# Antibody interface review: a heavy-metal-associated domain

The target was a heavy-metal-associated domain-containing protein from Aeromonadales, possibly a single domain of it.

Target sequence: MKVRCDISGLDCPHCAAKLEGLLQKEFAGANLNFAMGSLVLDVNGDGDEEEIVAAAQKIADGFEDGISIELRD

Starting antibody Fv: VH: QVQLVQSGAEVKKPGASVKVSCKASGYSFTVHYIHWVRQAPGQGLEWMGRILVIVGIAKYAPRLQDRVTMTRDTSTSTVYMELSSLRSEDTAVYYCARYSINILDPEQVWGQGTTVTVSS VL: DVVMTQSPLSLPVTLGQPASISCKSSQSLVSSEGNTYLNWFQQRPGQSPRRLIYKMSNRDSGVPDRFSGSGSGTDFTLKISRVEAEDVGVYYCMQSLQTPHTFGQGTRLEIK

Predicted complex (target, then binder):
Amino acid sequence: MKVRCDISGLDCPHCAAKLEGLLQKEFAGANLNFAMGSLVLDVNGDGDEEEIVAAAQKIADGFEDGISIELRD
Amino acid sequence: QVQLVQSGAEVKKPGASVKVSCKASGYSFTVHYIHWVRQAPGQGLEWMGRILVIVGIAKYAPRLQDRVTMTRDTSTSTVYMELSSLRSEDTAVYYCARYSINILDPEQVWGQGTTVTVSS
Amino acid sequence: DVVMTQSPLSLPVTLGQPASISCKSSQSLVSSEGNTYLNWFQQRPGQSPRRLIYKMSNRDSGVPDRFSGSGSGTDFTLKISRVEAEDVGVYYCMQSLQTPHTFGQGTRLEIK
């Protein structure tokens, strides 16, 4: 299952790369595109998309304040 | 390597509650579901619900929703399943099971099971 | 709820021969992304269940290659190419596309 998100609040590509690395420790298929403000999480299909976004948001909160991850579609 | 270790067997009377624990050991544990599945004697498997450990959000099987609560304590890597208003039909072995959200690690781990006996 | 129906419920097999277990779902198990969320579990006597197959055809780590899964959106098959003594137990299909997750009734495999 792919969970497609909008992500905002990142200051630079380097910070985005660090956050992507943290997300990839828990979501191996995580792909963060800083320029597009997009995050794709590739997960086991027995998950709920809103719960997966909440988990990604928790990781982002531990990295830096002010980052927002929202489900797209 | 990840293991799930459950609390010991319980004997309860009808109308009581039971709380079964499921403790995880191993690495990197927060971004996963813990599922609870039970099996009455001589019967098949019944999914009871799941909890996403990192955020504590649970979802329950509709026919158990009014009696089951799932919680977690991330500091001890433990999840709990509490079933209230017990009936004789709740006599079963209760399993916790872990699913990885990580698509590159599809490994599933099961607890050893906890026997709950409800008798008058 | 998605109803999962297995057949046969009892499957005696001669050691070394193939075995096949059927599972049917009351609804398609294919997601919008094209994955099929049908799982196969094995429960040996006195043991916890273990998943053999996920997403219809993917073997879990440590599952012998004599086990294979196949199917369509509603009709699924678990095959064992050569049954061994250690394969004795009950086999369950389970759908994980939507909650509540639901299991088939189980198929008891035994050596005759």

The target site centred on a strand and loop running from D42 to D48, and on a helix face spanning E51 to I59. Residues K25 to G29 and the N-terminal strand completed it. Acidic side chains, including D46, D48 and E51, lay near the hydrophobic F27, V43 and I52.

HC and LC mark the binder's heavy and light chains, and unprefixed residues belong to the target. Numbering is sequential along each chain. All structures and outcomes were computed, and none was tested experimentally. Each variant was compared with the working design, the best one up to that point.

## HC R50N/K59E

In CDR-H2, HC R50 formed a salt bridge with E51 and a hydrogen bond to the D46 backbone, while HC K59 paired with D48. HC R50N/K59E greatly weakened predicted binding, and no reliable pose emerged. Removing two positive charges and adding a negative one probably suited this acidic patch poorly.

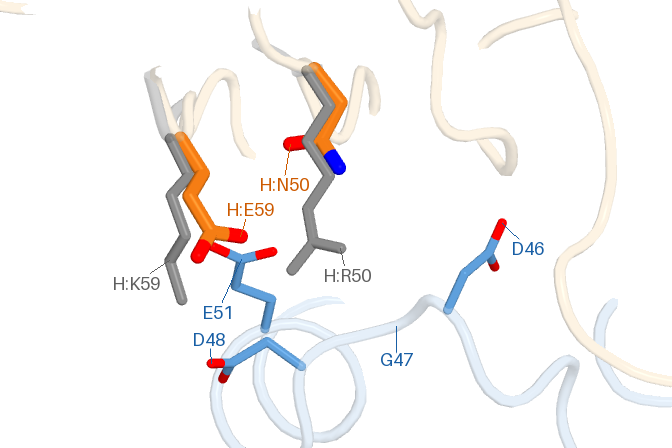
HC R50N/K59E overlaid on the earlier pose near D46, D48 and E51, with old side chains gray, new ones orange and target residues blue. The close-ups each come from a single predicted structure, whose polar contacts are dashed; a bond that most other predictions lack is treated as absent in the text.

## HC R50H/I57Y

Both CDR-H2 residues met E51, HC R50 through charge and HC I57 through packing. Once HC R50H/I57Y was made, the modelled interaction was severely undermined, leaving the new contacts uncertain. Histidine, shorter and mostly neutral, probably could not replace arginine, although the bulkier tyrosine may also have contributed.

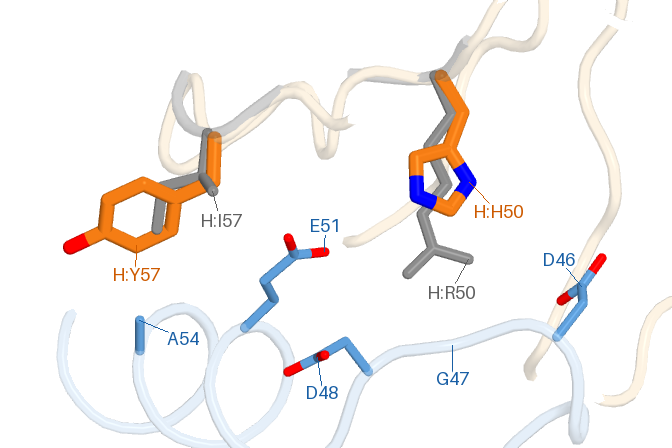
HC R50H/I57Y overlaid on the earlier pose near D46, E51 and A54.

## HC S28I/V55Y

HC S28 in CDR-H1 had no consistent target contact, and HC V55 in CDR-H2 rested against A54. With HC S28I/V55Y, predicted binding fell sharply and the binder could not be placed reliably. Tyrosine may have been too large to sit against the helix, but its effect was not isolated.

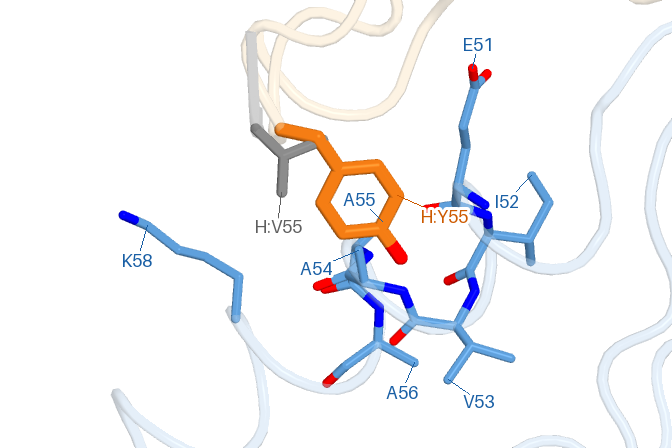
HC V55Y overlaid on the earlier pose near A54, A55 and K58.

## HC V31D/LC Y37F

HC V31 in CDR-H1 touched E26 and F27, and LC Y37 in CDR-L1 lay against G45. HC V31D/LC Y37F greatly weakened predicted binding, with no dependable pose. Aspartate beside E26 plausibly caused repulsion, and losing the tyrosine hydroxyl may have added to the cost.

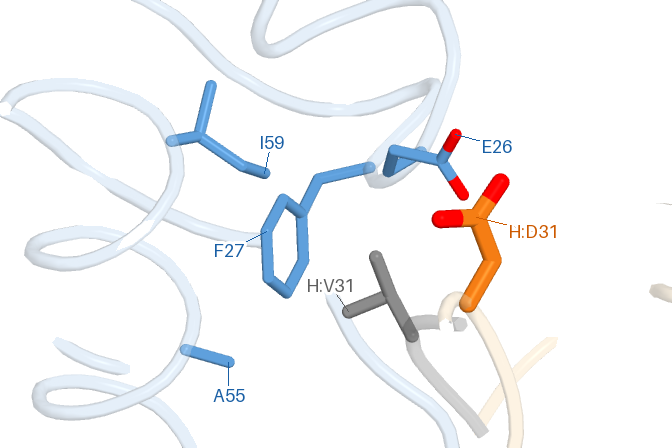
HC V31D overlaid on the earlier pose near E26 and F27.

## HC N102Y/LC E33F

HC N102 in CDR-H3 only grazed K25, E26 and A28, while LC E33 in CDR-L1 touched M1. Once HC N102Y/LC E33F was made, the predicted interaction was undermined and its geometry became uncertain. There may have been too little room for aromatic rings in place of these polar side chains.

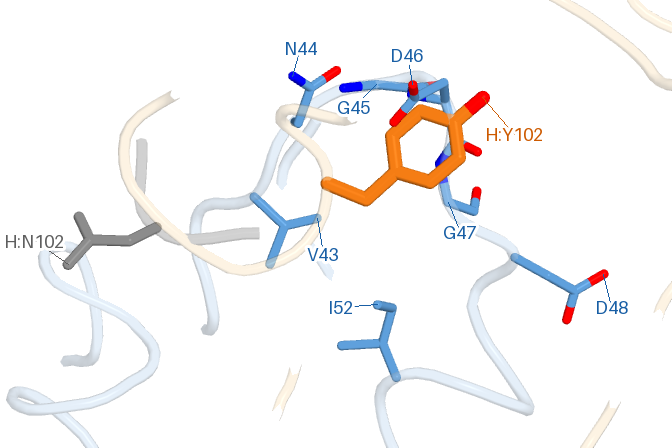
HC N102Y overlaid on the earlier pose near V43 to D48 and I52.

## HC V31Q/L52Y

HC V31 contacted E26 and F27, and HC L52 in CDR-H2 leaned on E51. With HC V31Q/L52Y, predicted binding went down, and the new contacts could not be trusted. Both changes replaced aliphatic side chains with larger, more polar ones, which may have disturbed close packing.

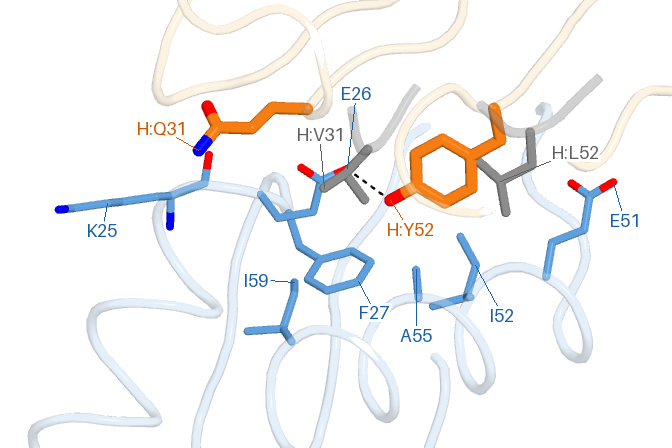
HC V31Q/L52Y with E26, F27, E51 and A55.

## HC L52E/K59N

HC L52 sat against E51, and HC K59 made its salt bridge with D48. HC L52E/K59N weakened predicted binding by a wide margin and left the pose unresolved. The likely cause was electrostatic, since the pair placed a carboxylate near E51 while depriving D48 of its partner.

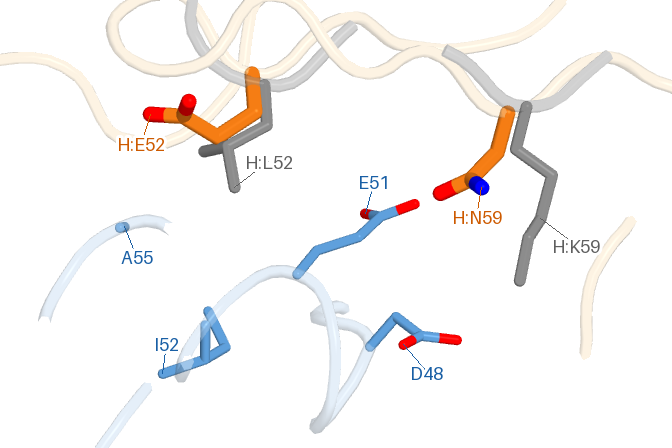
HC L52E/K59N overlaid on the earlier pose near D48 and E51.

## HC Y99F/L104K

In CDR-H3, HC Y99 brushed D46 and HC L104 rested on A28. Once HC Y99F/L104K was made, the predicted interaction was strengthened, and this variant became the working design.

HC F99 made no persistent contact, while HC K104 kept the one with A28. HC V31 gained a backbone hydrogen bond to E26, HC I103 reached N44, and LC Y37 shifted from G45 to D46. HC R50 lost its bond to D46, and LC E33 left M1. Lysine may have preserved packing through its aliphatic stem while complementing the acidic target, but neither change was tested alone.

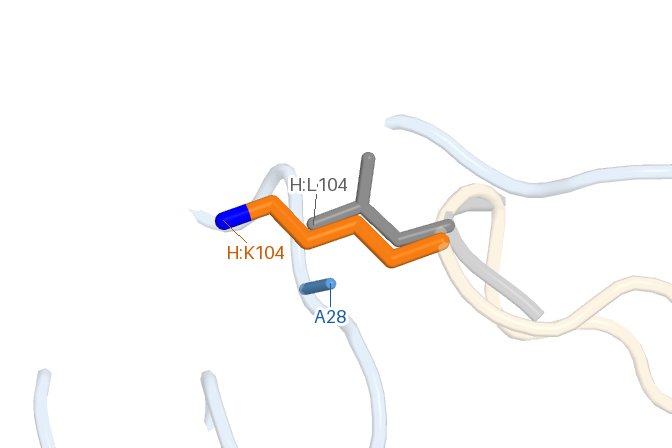
HC L104K with A28.

## HC S28V/I101H

HC S28 had no regular partner, whereas HC I101 in CDR-H3 nestled among F27, V43 and I52 and shared a backbone-to-backbone hydrogen bond with N44. With HC S28V/I101H, predicted binding dropped and no trustworthy pose remained. A polar imidazole was probably a poor match for that hydrophobic cluster.

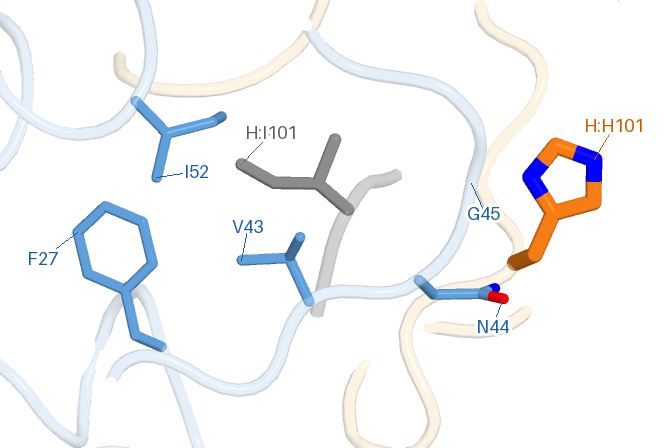
HC I101H overlaid on the earlier pose near F27, V43, N44 and I52.

## HC R50K/I103W

HC R50 paired with E51, and HC I103 in CDR-H3 lay across A28, D42, V43 and N44. HC R50K/I103W greatly weakened predicted binding, leaving the contacts undetermined. Keeping the positive charge was not enough in this pair. Lysine may have lacked arginine's reach, or tryptophan may have crowded the strand.

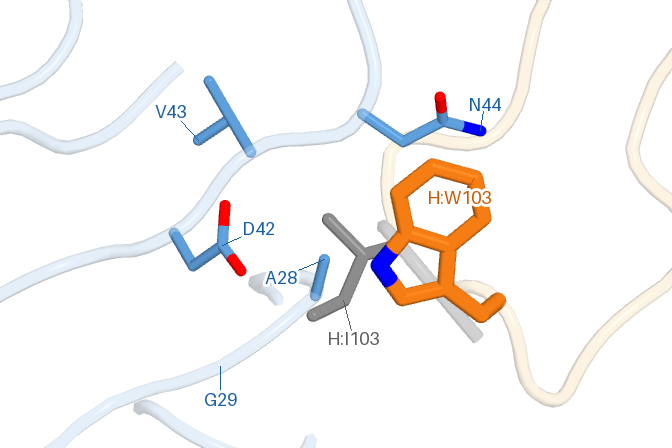
HC I103W with A28, D42, V43 and N44.

## HC V31K/K59D

HC V31 now touched E26, F27 and A55 alongside its backbone bond to E26, and HC K59 bridged both D48 and E51. Once HC V31K/K59D was made, the modelled interaction was badly undermined, with no credible pose. Aspartate facing two carboxylates probably outweighed any attraction between the new lysine and E26, and that lysine may itself have fitted poorly.

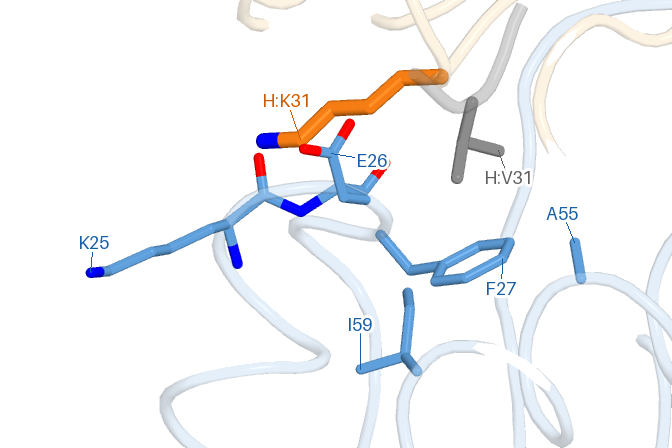
HC V31K overlaid on the earlier pose near E26, F27 and A55.

## HC I101L/Q108V

HC I101 contacted F27, V43 and I52 and bonded to the N44 backbone, while HC Q108, also in CDR-H3, had no lasting contact. With HC I101L/Q108V, predicted binding rose substantially, and both changes entered the working design.

HC L101 kept V43, I52 and the N44 bond but no longer touched F27, and HC V108 found no steady partner. HC S100 gained a backbone hydrogen bond to N44, LC Y37 bonded to the G45 backbone, and LC E33 returned to M1. Leucine's different branching may have seated the loop better, though an indirect effect of HC V108 was also possible.

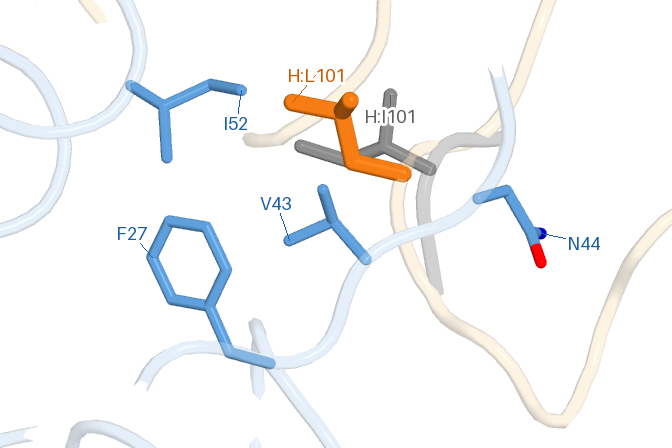
HC I101L with F27, V43, N44 and I52.

## HC I57E/N102V

HC I57 lay against E51, and HC N102 by now made a backbone hydrogen bond to N44. HC I57E/N102V severely weakened predicted binding and gave no reliable placement. Glutamate probably repelled E51, and the branched valine may have distorted CDR-H3 beside N44.

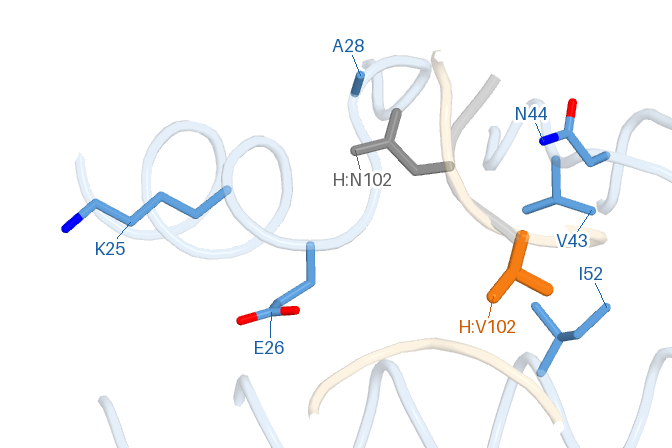
HC N102V overlaid on the earlier pose near A28, V43 and N44.

## HC H32Y/LC N35D

Neither HC H32 in CDR-H1 nor LC N35 in CDR-L1 touched the target consistently. Once HC H32Y/LC N35D was made, the predicted interaction was strengthened, and both changes were carried forward.

The new residues also lacked steady contacts. HC F29 came to rest against K25 and E26, while HC K59 lost its salt bridge with E51. A small rearrangement of CDR-H1 was plausible, but the contacts did not directly explain the gain.

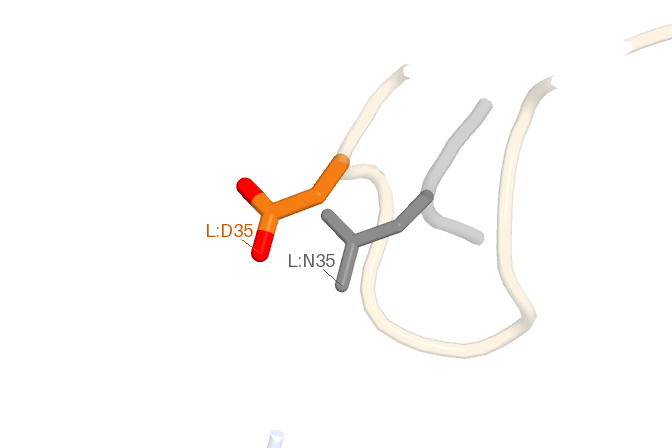
LC N35D, with no target residue close enough to be drawn.

## HC I103V/V108E

HC I103 spanned A28, D42, V43 and N44, and HC V108 had no regular target contact. With HC I103V/V108E, predicted binding went down, so the working design stood.

HC V103 no longer reached D42, and HC E108 made no stable contact. HC F29 lost E26, HC L101 lost V43, and LC S96 lost a hydrogen bond to D46. The shorter side chain may have loosened the interface, or the added negative charge may have been unfavorable.

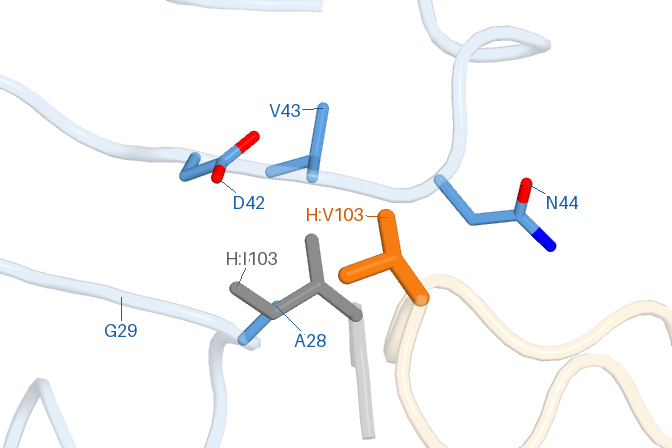
HC I103V with A28, D42, V43 and N44.

## HC H32Y/Y99F/I101L/L104K/Q108V with LC N35D

The best design combined these six changes, and its predicted binding was far better than that of the starting Fv, with a confidently modelled interface.

Final sequence: VH: QVQLVQSGAEVKKPGASVKVSCKASGYSFTVYYIHWVRQAPGQGLEWMGRILVIVGIAKYAPRLQDRVTMTRDTSTSTVYMELSSLRSEDTAVYYCARFSLNIKDPEVVWGQGTTVTVSS VL: DVVMTQSPLSLPVTLGQPASISCKSSQSLVSSEGDTYLNWFQQRPGQSPRRLIYKMSNRDSGVPDRFSGSGSGTDFTLKISRVEAEDVGVYYCMQSLQTPHTFGQGTRLEIK

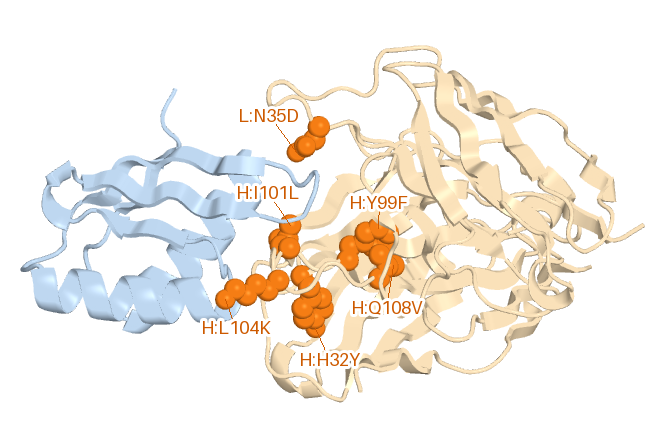
The whole final complex, with the target pale blue, the binder pale orange and side chains that differ from the start as orange spheres.

## What the predictions favored

The predictions favored positive charge against the acidic patch, with HC R50 facing E51 and HC K59 facing D48. Every variant that replaced either fared far worse, although each carried a second change. Around them, HC Y33 hydrogen-bonded to E51 and the D48 backbone, LC S96 bonded to D46, and LC Y37 covered G45 and D46.

In CDR-H3, the preferred arrangement had backbone hydrogen bonds from HC S100 and HC L101 to N44, leucine against V43, and isoleucine at HC 103 reaching from A28 to D42. Lysine was accommodated at HC 104. Elsewhere, aliphatic side chains carried much of the packing: HC V31 against E26 and F27, and HC L52, HC I54, HC V55 and HC I57 along the helix. HC F29 and HC T30 added contacts at E26.

The paired changes argued against acidic residues at HC 31, 52, 57 and 59, large aromatics in place of the aliphatic contacts, and histidine at HC 101. Predicted gains came with fairly conservative changes in or beside the contact loops, along with the lysine at HC 104, and all left CDR-H2 unchanged.